Designing a minibinder against a DUF3426 domain

A lone tryptophan sits on a strand of the DUF3426 domain-containing protein from a Porticoccaceae bacterium. It belongs to a binding site that also takes in neighboring strands, a long helix and the tail of the chain.

Target sequence: MKSVLEKVFHGALYGLGFGIIVGGIFYYLTNRLSNEAMSQFSTAPDAVEISSHRKLERDGKLLILGELKNTSDDDARGIWVTVDLYLDNEFVKQCEESVRGTLAPGESRNVEISCGGGCKNNPIVEHDTYEIFITSY

Starting minibinder, 87 residues: FIELFMSQIGDKMLARLEALRAKGHPHAVAPDYERQMGGLAAFVQELAGELSSEEARRLLYEQFEKVQARLQAFVDEVAEEIRRASN

A model of the two together, with the target as the first chain:
């Protein structure tokens, strides 16, 4: 009687252990598939760095000029660069520009972000500082 | 399978939006959400076309709506935080 109960108990423990392992494998495989799906429309944000940037006002236009570098071992595509403009630490405007094509591993590229002044409906707003960062897709 | 797959995509997309807020870029959250959801919607539409089962397609769209709701709730939370900081 006790020997049978011990065997049933040990069988239940092995069954639980097997279920945890199989469930864990399924979870990891599904996670790898979801990562692959994400890669079709997203690039990791840390793959590309802004190595330098400056502001330029010329011919009534406000431009933020930046140099990007792909520091990863993979191609980077779908890159968006965002500039936030501030006045007295208050957000006043956001500017965006997409980087066309693909940035190869180690490649650097210049980008020009237009922040106003190109037409009457998009005047240059008053600001004192800016922040530039990458929002990749 | 579809439920877990879509849930994991939602987790990854939400983590990306949370990272933008954590890095001090709350004004980039809504635009990034719109771009990510556009990509996911296109992907889901393609995947639905590959499924032969009506029930599988229905579950896929149901899970897509759940992901959209989760991310929209976070975007709304960030928008409220921005409004409070402005007042």
């Amino acid at each position: 009687m006790k020997s049978v109960l011990e065997k049933v108990f040990h069988g239940a423990l092995y069954g639980l252990g097997f279920g945890i392992i199989v469930g864990g494998i399924f979870y990891y495989l599904t996670n790898r598939l979801s990562n692959e799906a994400m890669s079709q429309f997203s690039t990791a944000p840390d793959a590309v760095e802004i190595s330098s940037h400056r502001k330029l006002e010329r011919d009534g236009k406000l431009l933020i000029l930046g140099e990007l570098k792909n520091t990863s071992d993979d191609d980077a595509r779908g890159i968006w660069v965002t500039v936030d403009l501030y006045l007295d630490n208050e957000f006043v405007k956001q500017c965006e520009e997409s980087v066309r094509g693909t940035l190869a591993p180690g490649e650097s590229r210049n980008v020009e972000i237009s922040c106003g002044g190109g037409c009457k409906n998009n005047p240059i707003v008053e600001h004192d500082t800016y922040e530039i960062f990458i929002t990749s897709y | 399978f579809i439920e877990l797959f879509m849930s994991q995509i939602g987790d990854k997309m939400l983590a990306r939006l949370e990272a933008l807020r954590a890095k001090g870029h709350p004004h980039a959250v809504a635009p990034d959400y719109e771009r990510q959801m556009g990509g996911l919607a296109a992907f889901v539409q393609e995947l639905a076309g590959e499924l032969s089962s009506e029930e599988a397609r229905r579950l896929l769209y149901e899970q897509f709506e759940k992901v959209q709701a989760r991310l929209q709730a976070f975007v709304d939370e960030v928008a409220e935080e921005i409004r409070r900081a402005s007042n």

All structures and mutation effects here are inferred from computer predictions of the interface, not measured.

The binder's first helix follows the target helix from Phe26 to Met38. A connecting loop meets target Phe133, and the second helix reaches across target Phe91, Trp80 and Phe41. Every mutation is in the binder, and each variant is built on and compared with the parent, the best design so far. The parent changes only when a variant beats it.

1. Problem: What happens on changing leucine 4 to histidine, glutamine 8 to threonine, histidine 25 to valine and aspartate 32 to tryptophan? Solution: The variant ranks worse. In the parent, Leu4 rests against target Phe26, Tyr27 and Thr30, while Gln8 hydrogen-bonds to target Asn31 and Ser34. Polar histidine and short threonine may suit those jobs poorly, but the variant has no reliable predicted placement to check.

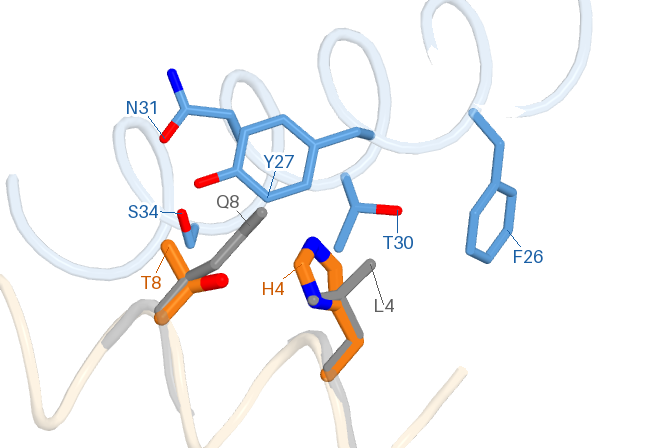
Glutamine 8 to threonine and leucine 4 to histidine on the parent's pose, with old side chains gray, new ones orange and target residues, including Phe26 and Asn31, blue. Only one of the repeated predictions is pictured each time, with dashes for its possible hydrogen bonds; the description keeps to bonds found in a majority of the models.

2. Problem: What about arginine 16 to isoleucine, lysine 23 to asparagine, histidine 25 to glutamate and aspartate 32 to glutamate? Solution: A weaker binder is expected. Its position is uncertain, but it gives up the charge that pairs Lys23 with target Asp46, and Glu25 could repel target Glu131.

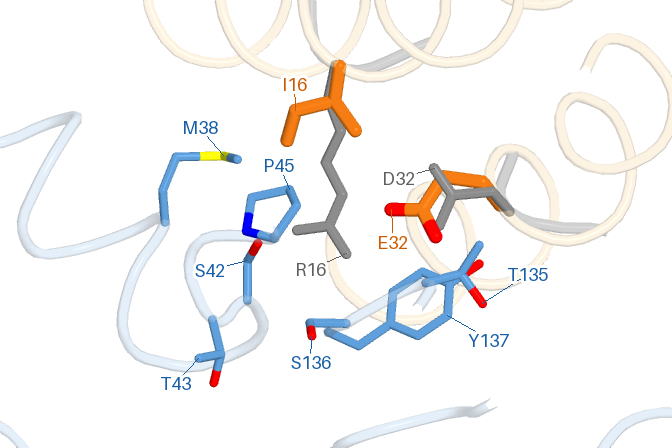
Arginine 16 to isoleucine and aspartate 32 to glutamate on the parent's pose, near target Ser42 and Ser136.

3. Problem: How do histidine 27 to phenylalanine and arginine 35 to asparagine fare? Solution: The pair is computed to be unfavorable, with no clear docking arrangement. The parent's Arg35 lies against target Trp80, forms a salt bridge with Glu96 and hydrogen-bonds to Thr135. Short, neutral asparagine probably cannot do all that.

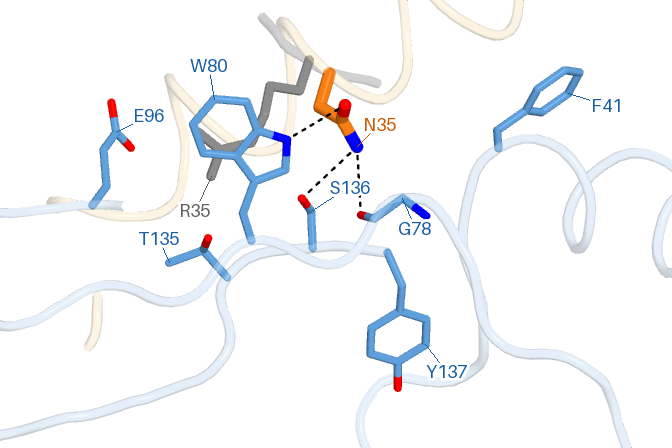
Arginine 35 to asparagine, beside target Trp80, Glu96 and Thr135.

4. Problem: What follows from glutamine 8 to histidine, tyrosine 33 to arginine, glutamine 36 to glutamate and leucine 40 to phenylalanine? Solution: This variant is less likely to bind, by the model. Binder positions 33 and 36 make little or no contact, so suspicion falls on Gln8's hydrogen bonds and Leu40's fit against target Phe41. No dependable structure settles it.

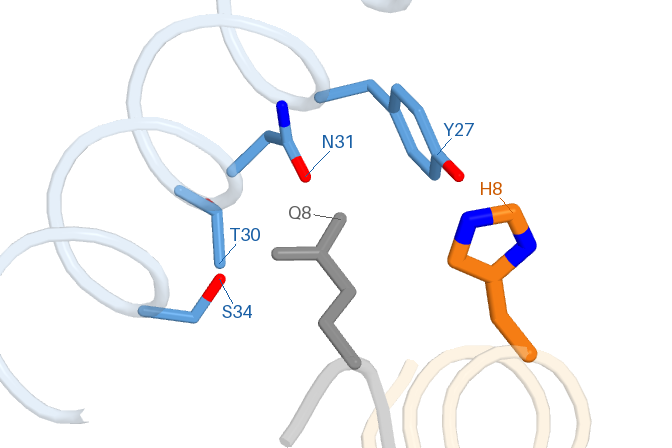
Glutamine 8 to histidine on the parent's pose, near target Asn31 and Ser34.

5. Problem: And histidine 27 to phenylalanine with tyrosine 33 to phenylalanine? Solution: The design ranks worse and cannot be placed with confidence. Binder His27 leans on target Phe91 and makes a backbone hydrogen bond to target Gln94. Its small, polar ring may fit best there, although Tyr33 could matter to the binder's own fold.

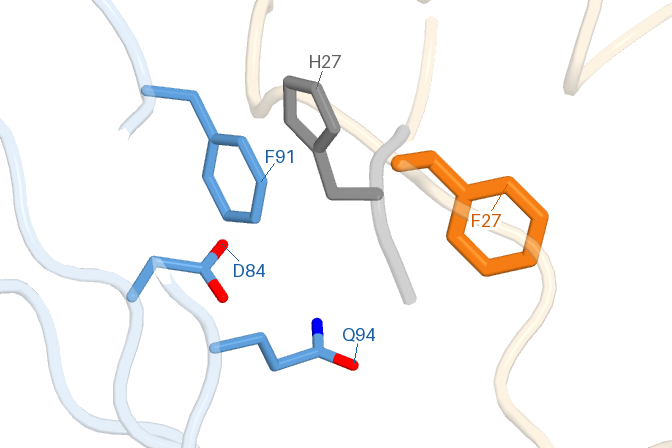
Histidine 27 to phenylalanine on the parent's pose, near target Asp84, Phe91 and Gln94.

6. Problem: What comes of glutamine 8 to asparagine, methionine 13 to phenylalanine, arginine 35 to tyrosine and glycine 39 to tyrosine? Solution: Predicted binding is weaker, and the pose is unresolved. Tyrosine cannot replace the salt bridge to target Glu96, and the new rings at 13 and 39 may crowd target Met38 and Phe41.

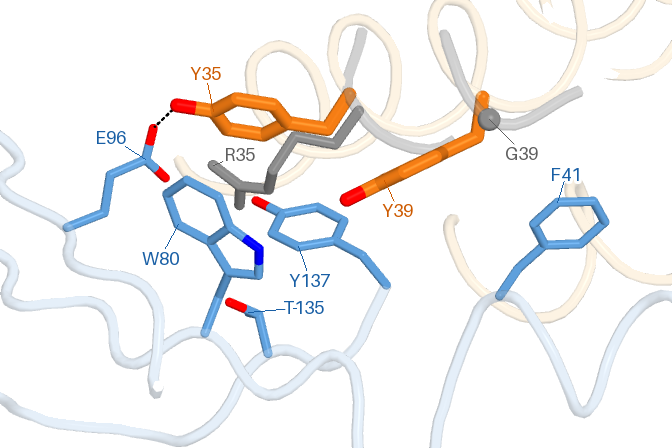
Arginine 35 to tyrosine and glycine 39 to tyrosine, beside target Phe41, Trp80 and Glu96.

7. Problem: How does alanine 28 to glycine with aspartate 32 to tyrosine compare? Solution: It ranks about the same, so the parent stays. Tyr32 gains packing against target Pro45 and Ser136, while Gly28 only grazes target Phe133. Among other shifts, Leu20 reaches that same ring and Lys23 loses its salt bridge to target Asp46. Gains and losses appear to cancel.

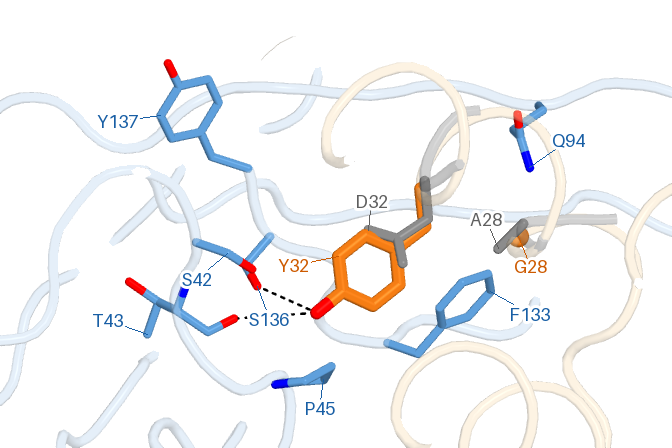
Aspartate 32 to tyrosine and alanine 28 to glycine, beside target Pro45, Phe133 and Ser136.

8. Problem: What about phenylalanine 5 to valine, isoleucine 9 to arginine, arginine 35 to leucine and glycine 39 to aspartate? Solution: The set is computed to be unfavorable. Binder Phe5 covers target Leu33, Ser34 and Ala37, a patch probably too broad for valine, and Leu35 has no charge to offer target Glu96. The new contacts are too uncertain to read.

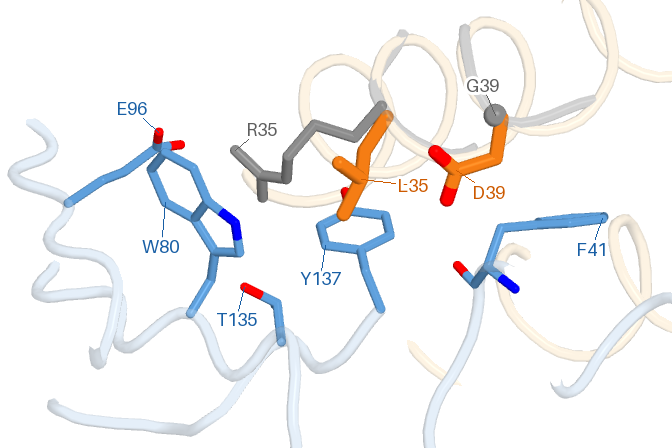
Arginine 35 to leucine and glycine 39 to aspartate on the parent's pose, near target Phe41 and Trp80.

9. Problem: Where do glutamine 8 to alanine, histidine 25 to phenylalanine, aspartate 32 to alanine and arginine 35 to lysine lead? Solution: The variant ranks worse, without a trustworthy pose. Lysine keeps the charge but lacks arginine's flat end, which may suit target Trp80. Losing Gln8's hydrogen bonds could equally be responsible.

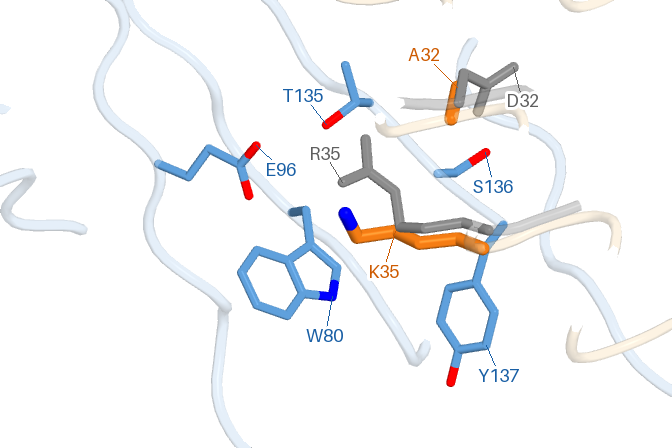
Arginine 35 to lysine and aspartate 32 to alanine, beside target Trp80, Glu96 and Ser136.

10. Problem: What do lysine 12 to isoleucine and histidine 25 to valine do? Solution: By the model, binding becomes less likely, and the placement is unclear. Isoleucine's side chain cannot reproduce Lys12's hydrogen bonds to target Asn31 and Ser34. Valine may also cover target Glu131 and Phe133 less well than His25.

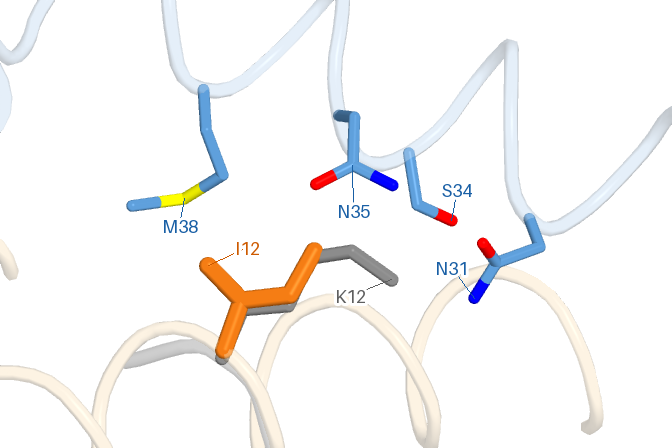
Lysine 12 to isoleucine, beside target Asn31, Ser34, Asn35 and Met38.

11. Problem: How do arginine 16 to asparagine, leucine 20 to lysine, aspartate 32 to serine and glutamine 36 to asparagine fare? Solution: This variant ranks better and becomes the parent. Lys20 keeps leucine's contact with target Thr135 and adds a hydrogen bond to the backbone of target Tyr137, against which Asn36 now packs. Asn16 and Ser32 touch only lightly, and His25 gains a hydrogen bond to target Glu131. Lysine's long stem and charged tip plausibly suit the end of the target chain, though the four mutations share the credit.

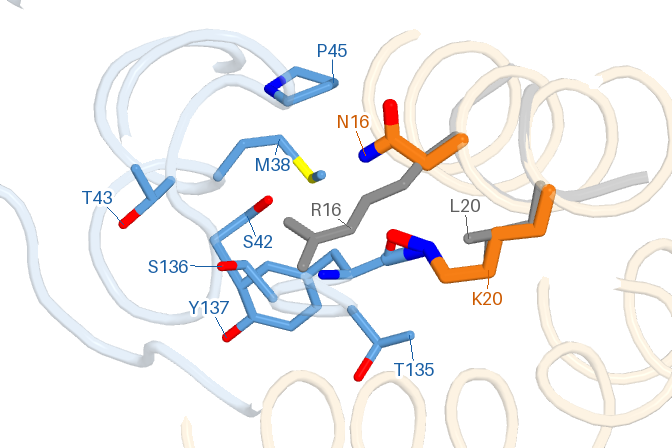
Arginine 16 to asparagine and leucine 20 to lysine, beside target Ser42, Thr135 and Tyr137.

12. Problem: What happens with leucine 4 to glutamine and alanine 28 to arginine? Solution: The result is expected to be a weaker binder, with no settled pose. Glutamine brings a polar group to target Phe26 and Tyr27, while arginine may be too large for alanine's place against target Phe133.

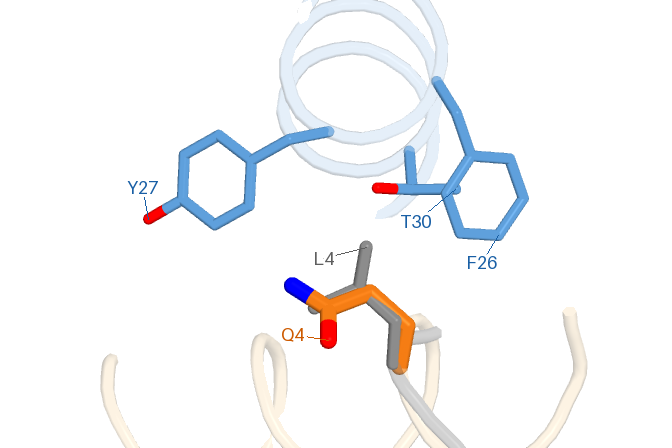
Leucine 4 to glutamine, beside target Phe26, Tyr27 and Thr30.

13. Problem: And serine 32 to asparagine with phenylalanine 43 to tyrosine? Solution: The pair is computed to be favorable and is carried forward. Asn32 packs against target Thr135 and hydrogen-bonds to the Ser136 backbone. Tyr43 keeps the ring's contacts with target Ala37 and Phe41 and adds Gln40, whose polar side chain may suit it. Elsewhere, binder Asn16 gains a hydrogen bond and Gln8 loses one, so the source of the benefit is unclear.

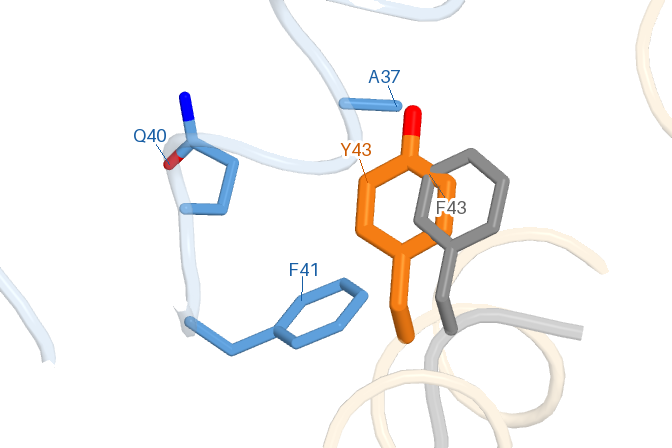
Phenylalanine 43 to tyrosine, beside target Ala37, Gln40 and Phe41.

14. Problem: What follows from glycine 24 to phenylalanine, histidine 27 to methionine, arginine 35 to leucine and glycine 39 to tyrosine? Solution: The variant ranks far worse and has no credible docking. It removes the salt bridge to target Glu96 and the ring that meets target Phe91. Replacing the glycines may also strain the binder's loop and crowd target Phe41.

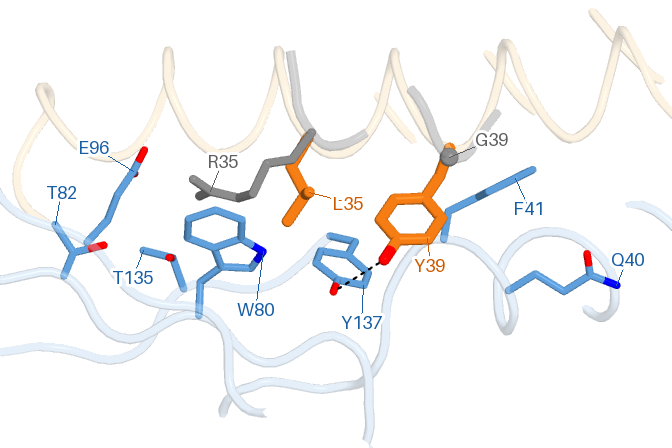
Arginine 35 to leucine and glycine 39 to tyrosine, beside target Phe41, Trp80 and Glu96.

15. Problem: What about leucine 4 to tyrosine, lysine 20 to phenylalanine, arginine 35 to methionine and leucine 40 to methionine? Solution: A much weaker binder is expected. The parent's contacts with target Phe26, Thr135, Trp80 and Phe41 are all put at risk. The new geometry is unreliable, but extra hydrophobic surface seems not to compensate for the lost charges and altered shapes.

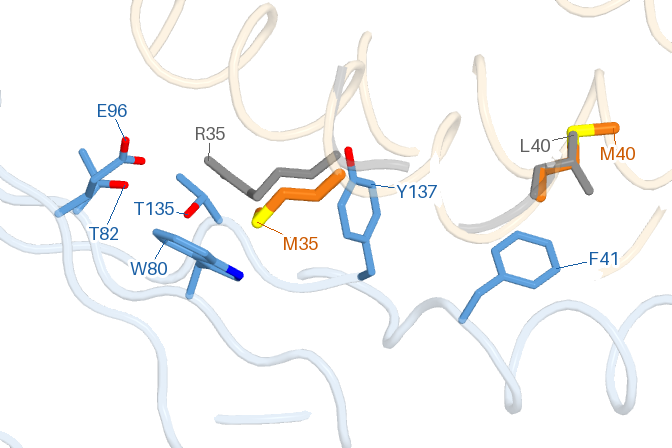
Arginine 35 to methionine and leucine 40 to methionine, beside target Phe41, Trp80 and Glu96.

16. Problem: Where do lysine 12 to arginine, histidine 27 to tyrosine, leucine 40 to tyrosine and tyrosine 43 to alanine lead? Solution: The model finds binding far less likely and offers no firm pose. Alanine removes the ring covering target Ala37, Gln40 and Phe41. Arginine, despite its matching charge, may miss Lys12's hydrogen bonds to target Asn31 and Ser34.

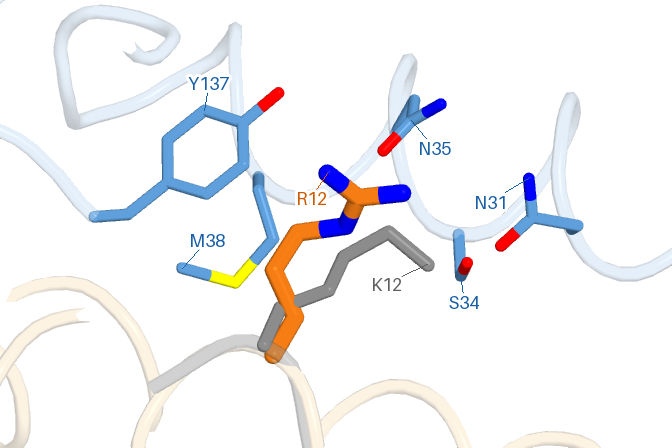
Lysine 12 to arginine on the parent's pose, near target Asn31, Ser34 and Tyr137.

17. Problem: What do phenylalanine 1 to methionine and asparagine 32 to serine do? Solution: The variant ranks far better and takes over as parent. Met1 keeps only target Phe26, giving up Thr30 and Leu33, while the restored Ser32 hydrogen-bonds to the backbone of target Thr135. Binder Gln8 regains its bond to target Ser34 and Met13 reaches target Phe41, but other contacts disappear. Flexible methionine may let the first helix settle, though neither mutation is tested alone and the contacts do not explain so large a gain.

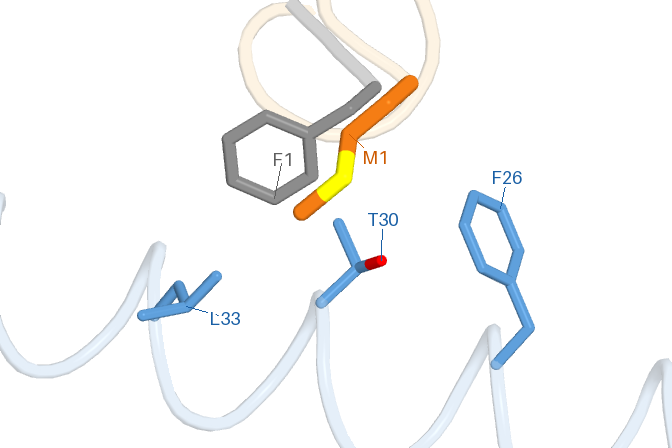
Phenylalanine 1 to methionine, beside target Phe26, Thr30 and Leu33.

18. Problem: How does leucine 4 to isoleucine with histidine 27 to valine compare? Solution: It is computed to be strongly unfavorable. Ile4 holds target Tyr27 but loses Phe26 and Thr30. Val27 leaves target Phe91 and Gln94 and merely brushes Asp84, and binder Lys20 loses its hold on the target's tail. Both new side chains branch close to the backbone, which may shift how the binder sits.

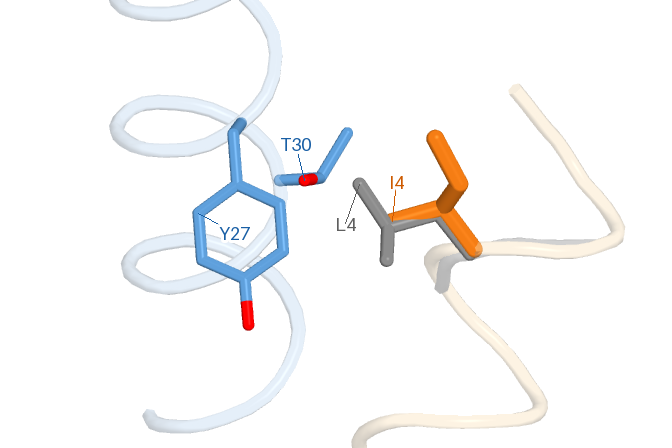
Leucine 4 to isoleucine, with the parent laid onto the new pose, near target Tyr27 and Thr30.

19. Problem: What comes of arginine 35 to methionine and leucine 40 to lysine? Solution: The design ranks far worse, and its placement is uncertain. Methionine cannot form a salt bridge with target Glu96, and lysine brings a charge to where leucine meets target Phe41. Either could account for the drop.

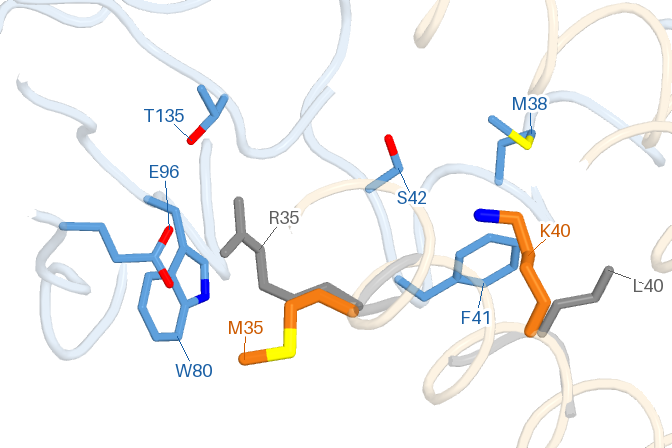
Arginine 35 to methionine and leucine 40 to lysine on the parent's pose, near target Phe41, Trp80 and Glu96.

The best design is variant 17, which ranks far better than the start and has a confidently predicted interface. It carries phenylalanine 1 to methionine, arginine 16 to asparagine, leucine 20 to lysine, aspartate 32 to serine, glutamine 36 to asparagine and phenylalanine 43 to tyrosine.

Final sequence: MIELFMSQIGDKMLANLEAKRAKGHPHAVAPSYERNMGGLAAYVQELAGELSSEEARRLLYEQFEKVQARLQAFVDEVAEEIRRASN

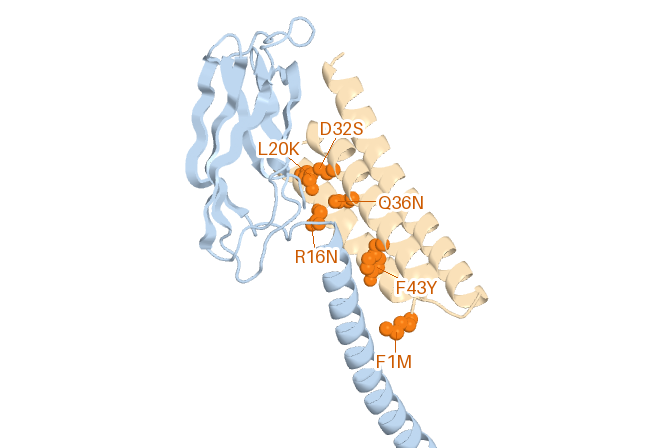
The final complex, with the target pale blue, the binder pale orange and side chains that differ from the start as orange spheres.

What does this target want? Because the mutations come in groups, preferences at single positions are inferences. Along the target helix, the predictions favor hydrophobic binder residues at Met1, Leu4, Phe5, Met13 and Leu40, plus an aromatic ring at Tyr43. Among them, the long polar side chains of Gln8 and Lys12 reach target Asn31 and Ser34.

On the strands, they favor binder Arg35 against target Trp80 and Glu96, His27 against target Phe91, and His25 and a small residue at 28 beside target Phe133. At the target's tail they favor polar partners: binder Lys20, Ser32 and Asn36 hydrogen-bond to its backbone, while Asn16 rests against target Tyr137.

The predictions argue against replacing binder Leu4, Gln8, Lys12, His25, His27, Arg35 or Leu40, or adding a side chain at Gly39, since every variant that does so ranks worse. That includes variants with seemingly mild swaps, which suggests that shape and reach matter here as well as charge and hydrophobicity.